# Side-chain replacements in a minibinder against an AraC family regulator

A tryptophan sits near the middle of a largely helical site on the target, an AraC family transcriptional regulator from Pseudomonadota. The sequence used here may represent a single domain of that protein, and the binder is a 69-residue miniprotein.

Target sequence: MKTLKMLIVRSRDILKKDVLIKDILFYLNNNYREKITLEQLSKKFRASVSYICHEFTKEYRISPINYVIQRRMTEAKWSLTNTELSQAEISWRVGYENVDHFAKLFLRHVGCSPSDYRRQFKNCFAEQEILSEFPQPVSLAG

Starting binder: EKPMTRREFKRAKRIYHKLARALQDLIKETEDEELALILQLQLFKLRQAFFDIIDEYFRQLRRRRRRRQ

This is the structural model for those sequences.
């Protein structure tokens, strides 16, 4: 009887843990533009900051806050390469009020400035796009 | 390791945009909330993978310029 009760409790704890950490991941992925603090996560998910950080990092190999930064940087790369938005506007749209802070984080995490990133991407495509004034529909033929 | 050509890089960008757009459309069409969350995560993973490829391509271009100096 004790052994079965222990197995039931362990199984319930494992299932509860998986749902919680998965729910945190989905929340971060869909709310990365908003201010996110570990204290907010602790209140929302009713778990300690230490527990959240430890279990999230164990599962996803990245801290919750670093996941938000990575999510924002990936979106910034998209905006730099697919829009003409200014760095200030991109910074604001991905969740940074200070464009200089955004630029420093981008440089640290990506390895070049936002303007260099956009310029390198445009240089790789602009010469061919300029030579082809009428972009053709995407073809699936290889 | 063979460096990616500019032609291959452009093709990868086109394929990524088609896949990303298809995922975005599927997310908008699905009524299953759990499936939508899974698809949103997959869209992010796809974008991350694409920009990992771009970042490596830029790194290779910088290495070529240094070697030519």
């Amino acid at each position: 009887m004790k052994t079965l009760k222990m197995l039931i409790v362990r199984s319930r704890d494992i299932l509860k843990k998986d749902v919680l950490i998965k729910d945190i991941l989905f929340y971060l992925n869909n709310n990365y533009r908003e201010k996110i603090t570990l204290e907010q996560l602790s209140k929302k998910f009713r778990a300690s900051v230490s527990y959240i950080c430890h279990e999230f990092t164990k599962e996803y190999r990245i801290s919750p806050i670093n996941y938000v930064i990575q999510r924002r940087m990936t979106e910034a790369k998209w905006s730099l390469t697919n829009t003409e938005l200014s760095q200030a506007e991109i910074s604001w749209r991905v969740g940074y009020e200070n464009v200089d802070h955004f630029a420093k984080l981008f440089l640290r995490h990506v390895g070049c400035s936002p303007s260099d990133y956009r310029r390198q991407f445009k240089n790789c495509f602009a010469e061919q796009e300029i030579l082809s004034e009428f972009p053709q529909p995407v073809s699936l033929a290889g | 390791e063979k460096p990616m050509t500019r032609r291959e890089f452009k093709r990868a960008k086109r394929i990524y945009h088609k896949l990303a757009r298809a995922l975005q459309d599927l997310i908008k069409e699905t009524e299953d909330e759990e499936l939508a969350l899974i698809l949103q995560l997959q869209l992010f993973k796809l974008r991350q993978a694409f920009f990992d490829i771009i970042d490596e391509y830029f790194r290779q271009l910088r290495r070529r310029r240094r070697r030519r100096q």

All structures and binding effects reported here are computed, and none is measured.

The binder's second helix runs past this tryptophan, Trp78, reaching from the target's Phe26 at one end of the site to its Phe121 and Cys124 at the other. The first helix adds contacts around the target's Trp78 and Phe125. Each round applies one or more replacements to the parent sequence, the best design up to that point, and is judged against it.

## Round 1: F44M

F44M replaces a second-helix phenylalanine that rests against the target's Tyr67, Arg71 and Thr74. The predicted binding call is weakened relative to the parent sequence, which is retained.

The variant yields no reliable model of the complex, so its contacts are unknown. Methionine is hydrophobic but flexible, and it may fit this surface less well than a flat ring.

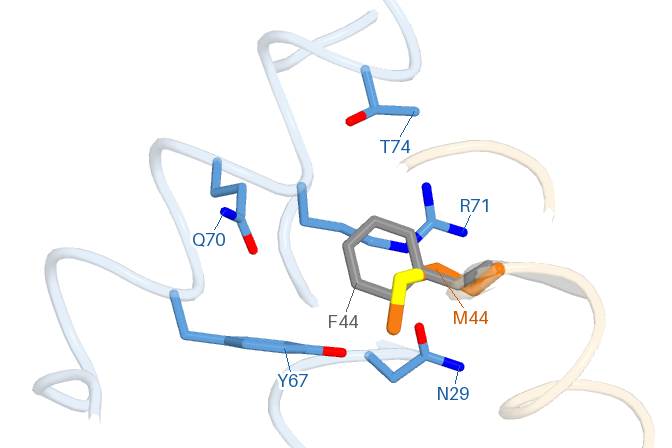
F44M beside the target's Tyr67, Arg71 and Thr74, with the old side chain in gray, the new one in orange and target residues in blue. Throughout, dashed lines are the polar contacts of just the one model drawn; the discussion ignores those that don't recur across predictions.

## Round 2: D55V

The binder's Asp55 forms a salt bridge with the target's Lys77 and a hydrogen bond to Tyr117. Checked in silico, D55V looks like a large downgrade, and it is dropped.

No dependable placement of the binder emerges. Valine can make neither polar interaction, and it favors a helix only weakly. The likeliest explanation is that Lys77 and Tyr117 lose a well-matched partner.

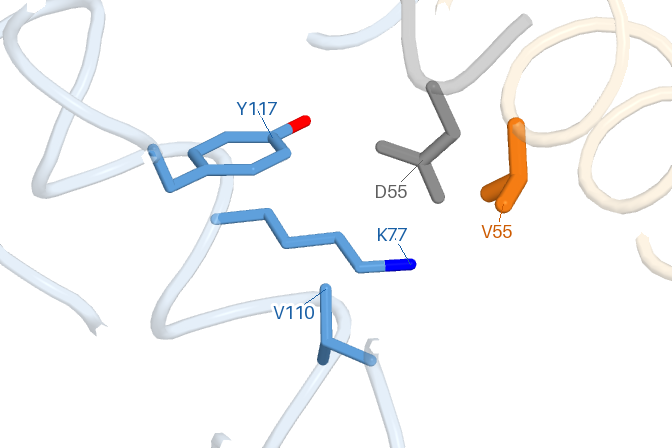
D55V with the target's Lys77, Val110 and Tyr117.

## Round 3: F9H, Y16D, I54P and F58Y

These replacements span both helices. In the parent sequence, Phe9 touches the target's Phe125, Tyr16 lies against Trp78, Ile54 meets Phe121, and Phe58 contacts Tyr117, Gln120 and Phe121. For the binder in complex with the target, the combination is predicted to be strongly affinity-reducing, and none of it is kept.

The bound arrangement cannot be modelled with confidence. Proline at position 54 could disrupt the second helix, and aspartate at 16 puts a charge where a ring met Trp78, but no single replacement can be blamed.

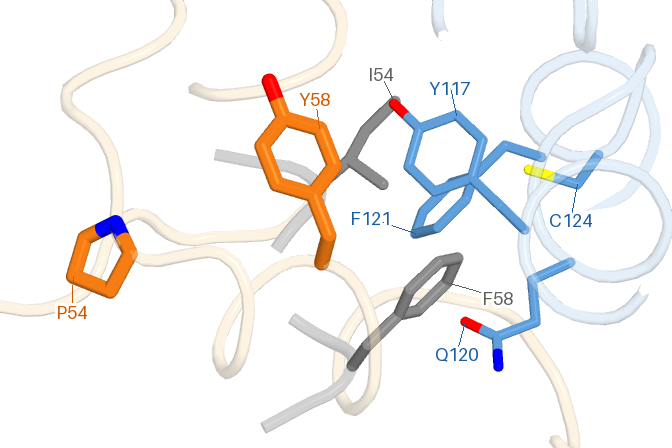
F58Y and I54P with the target's Tyr117, Gln120, Phe121 and Cys124.

## Round 4: R6L, E34D, I54M and F58T

The binder's Arg6 touches the target's Cys124, while Glu34 has no consistent partner. Ile54 and Phe58 both lean on Phe121, with Phe58 also reaching Tyr117 and Gln120. Bearing all four replacements, the binder is predicted to bind with about unchanged strength, so the parent sequence stands.

The binder settles into a different position. Leu6 grazes Gln128 and Ile130, and Asp34 pairs with Lys22. Met54 spreads across Tyr117, Phe121, Phe125 and Phe134, while the smaller Thr58 meets Gln120 and Cys124. Among the changes elsewhere, the salt bridge from the binder's Arg47 to Glu75 is lost. Gains and losses may roughly cancel.

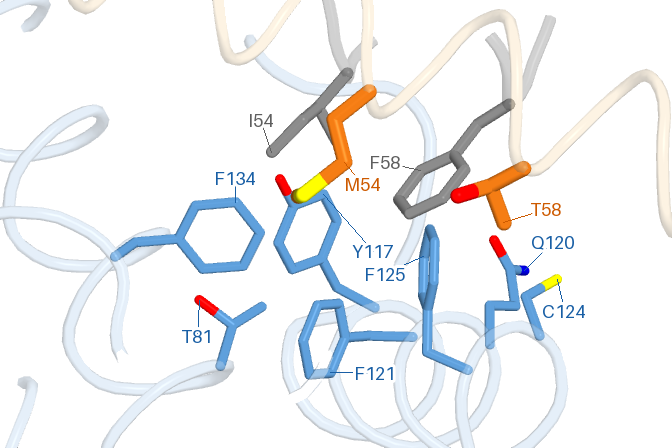
F58T and I54M with target residues including Tyr117, Gln120, Phe121, Cys124 and Phe125.

## Round 5: K13H

Lys13, on the binder's first helix, lies against the target's Phe121 and Phe125. K13H is expected to raise affinity for the target, and this variant becomes the parent sequence.

His13 touches the same phenylalanines, while the binder's Phe51 loses contact with Tyr117, so the contacts alone do not explain the gain. A compact, mostly neutral ring plausibly suits this aromatic patch better than a long, charged chain.

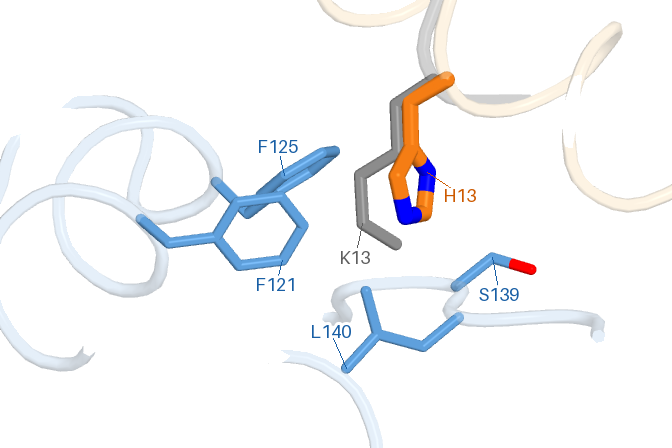
K13H beside the target's Phe121 and Phe125.

## Round 6: L37T

L37T alters a second-helix leucine that sits against the target's Phe26. For this variant, the modelled interface binds worse, and leucine stays.

Thr37 loses Phe26 and only brushes Asn30. Shorter and more polar than leucine, it probably leaves the target's ring less well covered.

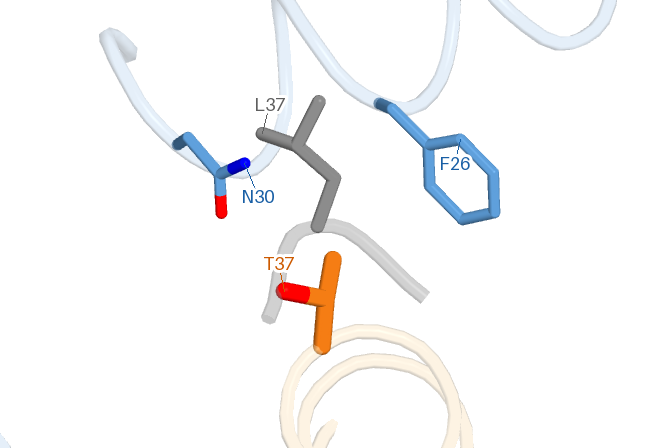
L37T with the target's Phe26 and Asn30.

## Round 7: R21A, Q40D, L41I and F44S

The binder's Arg21 makes no lasting target contact. Gln40 hydrogen-bonds to the target's Asn30, Leu41 touches Leu25, and Phe44 covers Tyr67, Arg71 and Thr74. The computed call for the set is weaker binding than the parent sequence, and it is discarded.

The binder moves on the target, with Ala21 still making no steady contact. Asp40 bonds to Asn29, Ile41 touches Leu25, Phe26 and Asn29, and Ser44 keeps only Arg71, now with a hydrogen bond. The binder's Phe9 also loses Phe121. Removing the ring at 44 may contribute, as the F44M result suggests, but its effect is not isolated here.

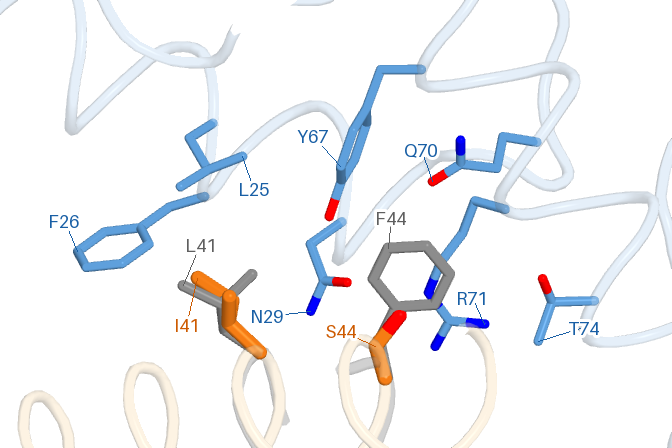
F44S and L41I with target residues including Leu25, Phe26, Asn29, Arg71 and Thr74.

## Round 8: F58W

F58W enlarges the binder's ring that meets the target's Tyr117, Gln120 and Phe121. Evaluated in silico, it looks like a downgrade and is not adopted.

Trp58 keeps those partners and adds Cys124, and the binder's Phe51 regains Tyr117. These contacts do not account for the decline, although the bulkier ring may fit awkwardly.

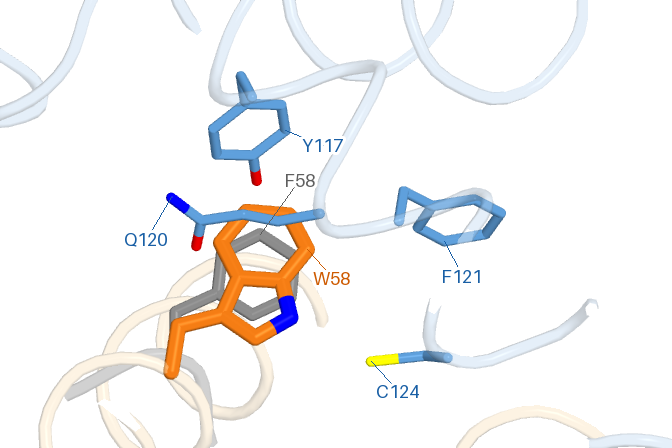
F58W with the target's Tyr117, Gln120, Phe121 and Cys124.

## Round 9: H13R

H13R replaces the binder's histidine that lies against the target's Phe121 and Phe125. In the modelled complex, this is a strongly affinity-reducing change, so His13 remains.

The variant cannot be placed reliably on the target. Histidine outperforms both lysine and arginine here, suggesting that the patch disfavors long, positively charged side chains. Arginine's bulkier tip may be especially hard to accommodate.

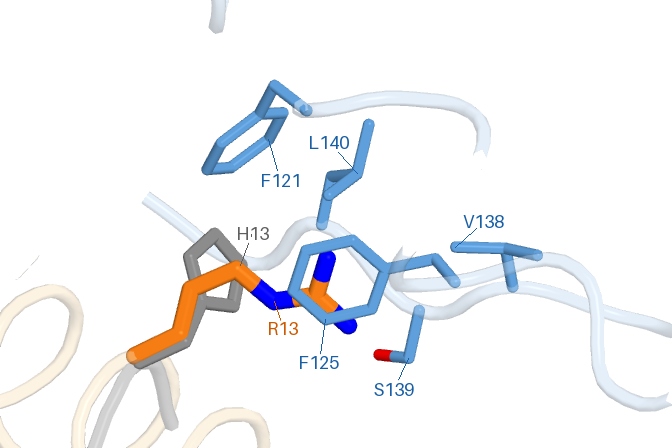
H13R, with the variant laid onto the parent sequence's pose, beside the target's Phe121 and Phe125.

## Round 10: R47Q

The binder's Arg47 forms a salt bridge with the target's Glu75 and lies against Trp78, though it also sits near the like-charged Arg71. Bearing R47Q, the binder is predicted to bind less strongly, and arginine is retained.

Gln47 instead hydrogen-bonds to the backbone of Val138. Elsewhere, the binder's Phe44 gains Gln70 and Phe51 gains Thr74, but Phe9 loses Phe121 and Gln40 loses its bond to Asn30. The interactions with Glu75 and Trp78 appear to outweigh any repulsion from Arg71.

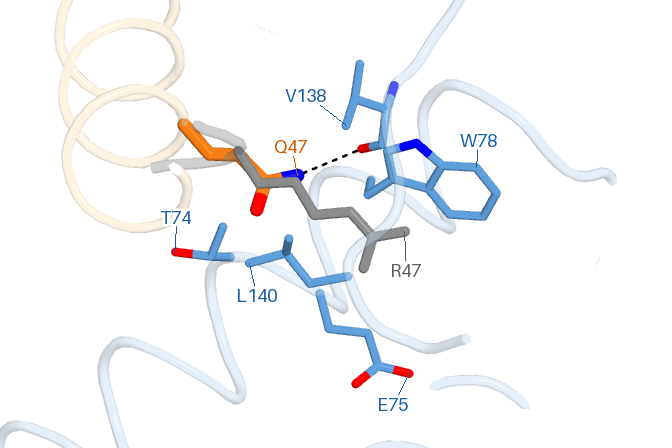
R47Q with target residues including Glu75, Trp78 and Val138.

## Round 11: F44G

F44G removes the binder side chain that covers the target's Tyr67, Arg71 and Thr74. It is expected to lower affinity sharply, and the parent sequence is unchanged.

No trustworthy complex is obtained. Glycine offers nothing to fill the space and tends to destabilize helices, which may explain why it fares worse than methionine.

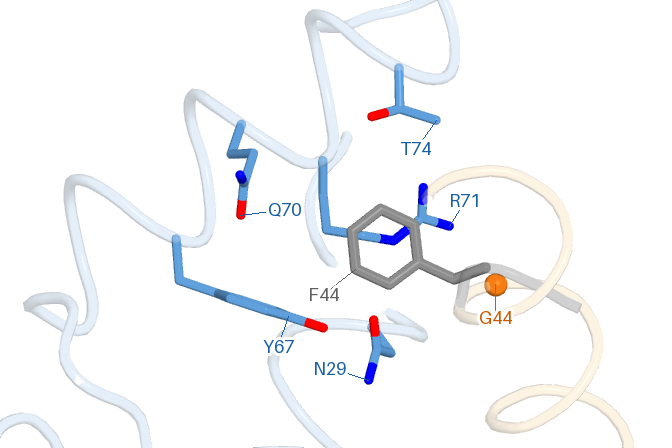
F44G with target residues including Tyr67, Arg71 and Thr74.

## Round 12: L37Y

L37Y puts an aromatic residue in place of the binder's leucine next to the target's Phe26. The variant's interface is predicted to bind worse, so it is set aside.

Tyr37 touches Phe26 and hydrogen-bonds to its backbone, but the binder is displaced. Its Arg6 comes to rest against Cys124, while Phe9 loses Phe121 and Gln40 loses its bond to Asn30. With threonine also unfavorable, position 37 seems to prefer a medium-sized nonpolar side chain.

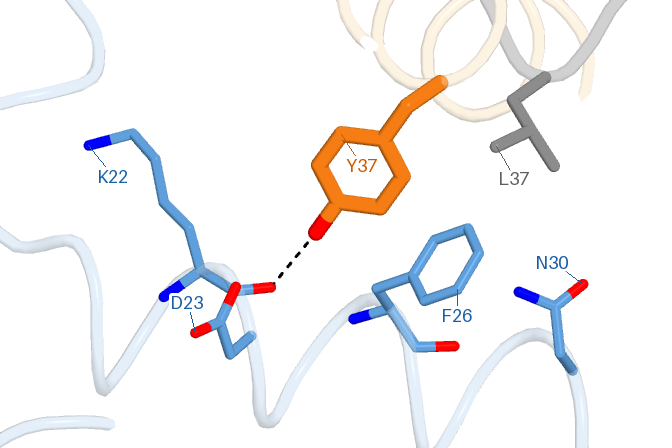
L37Y with target residues including Phe26 and Asn30.

## Round 13: Q48A

The binder's Gln48 hydrogen-bonds to the target's Gln70. For Q48A, the predicted binding call is essentially unchanged, and the parent sequence keeps its glutamine.

Ala48 makes only glancing contact with Thr74, and the binder's Phe51 picks up Tyr117. The lost hydrogen bond may be worth little, or alanine's preference for helices may offset it.

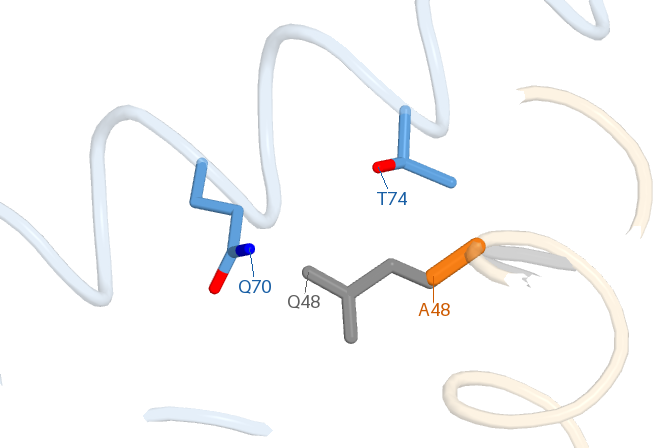
Q48A with the target's Gln70 and Thr74.

## Round 14: R6L, H17R, K18V and F44H

In the parent sequence, Arg6 hydrogen-bonds to the backbone of the target's Cys124, His17 grazes Asn82, and Lys18 has no regular partner. Phe44 rests against Tyr67, Arg71 and Thr74. Checked in silico, the set looks like an upgrade, and all four replacements enter the parent sequence.

The binder adjusts its position. Leu6 makes nonpolar contact with Cys124, while Arg17 and Val18 have no steady partners. His44 keeps Arg71 and Thr74 but gives up Tyr67. Unlike methionine, serine or glycine, histidine preserves a flat ring, which may be why it is tolerated. The gain cannot be assigned to any one replacement.

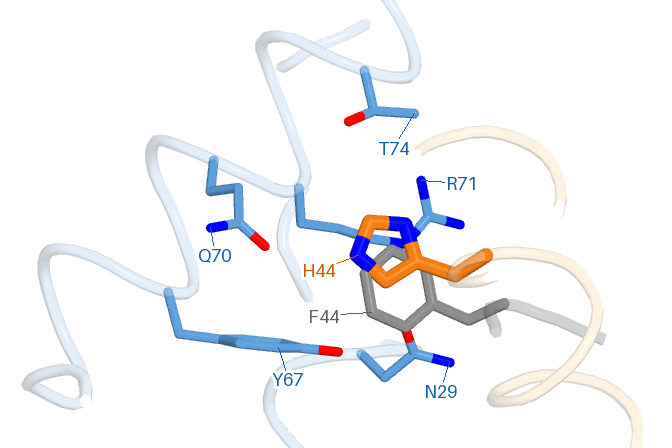
F44H with target residues including Tyr67, Arg71 and Thr74.

## Round 15: F9L

The binder's Phe9 now contacts the target's Phe121, Cys124 and Phe125. In the modelled complex, F9L is an affinity-enhancing change, and it is carried forward.

Leu9 keeps Cys124 and Phe125 but releases Phe121. On the second helix, Phe51 gains Tyr117 and Ile54 gains Phe125. The smaller side chain may let that helix seat more closely against the aromatic patch.

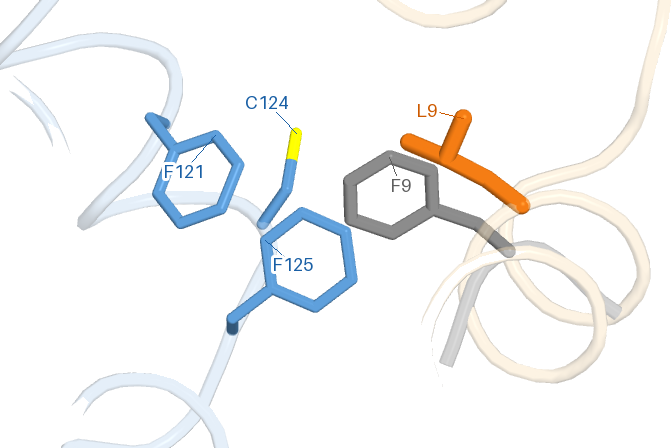
F9L with the target's Phe121, Cys124 and Phe125.

## Round 16: I15V

I15V shortens a first-helix residue that has no persistent contact with the target. With this replacement, the binder is predicted to bind about as strongly as before, and Ile15 stays.

Val15 likewise finds no partner, consistent with a conservative change outside the interface.

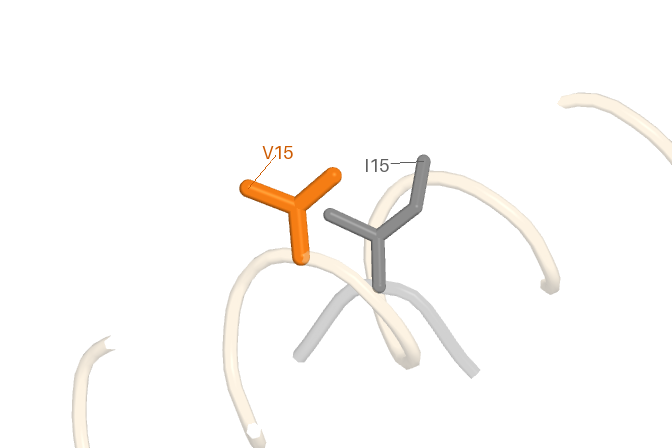
I15V, with no target residue close enough to be drawn.

## The final design

The best design is the parent sequence from round 15, carrying R6L, F9L, K13H, H17R, K18V and F44H. It is predicted to bind far better than the starting binder, with a confidently modelled interface. In this model, the binder's Arg17 also reaches the target's Glu129 and Glu133, hydrogen-bonding to the backbone of Glu129.

Final binder: EKPMTLRELKRAHRIYRVLARALQDLIKETEDEELALILQLQLHKLRQAFFDIIDEYFRQLRRRRRRRQ

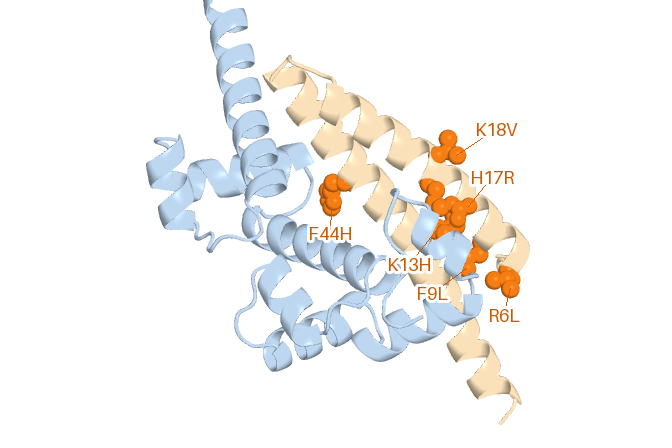
The whole final complex, with the target in pale blue, the binder in pale orange and side chains that differ from the start as orange spheres.

## What the predictions favor

Around the target's Phe121, Cys124 and Phe125, the predictions favor compact side chains on the first helix: leucine at binder position 9 and histidine, rather than lysine or arginine, at 13. The second helix covers Tyr117 and Phe121 with Phe51, Ile54 and Phe58. Tryptophan at 58 is disfavored despite touching more of the target.

Near the center, the predictions favor complementary charges, with the binder's Asp55 facing Lys77 and Tyr117, and Arg47 facing Glu75 and Trp78. Position 44 does best with a flat ring, phenylalanine or histidine, against Arg71 and Thr74. At the target's Phe26, leucine at 37 is preferred to both threonine and tyrosine. Positions 15 and 48 tolerate the smaller residues tried.

The changes to avoid, by these predictions, are removing the charge at 47 or 55, giving up the ring at 44, and placing a long cationic side chain at 13. Proline or glycine within the second helix is also a likely liability.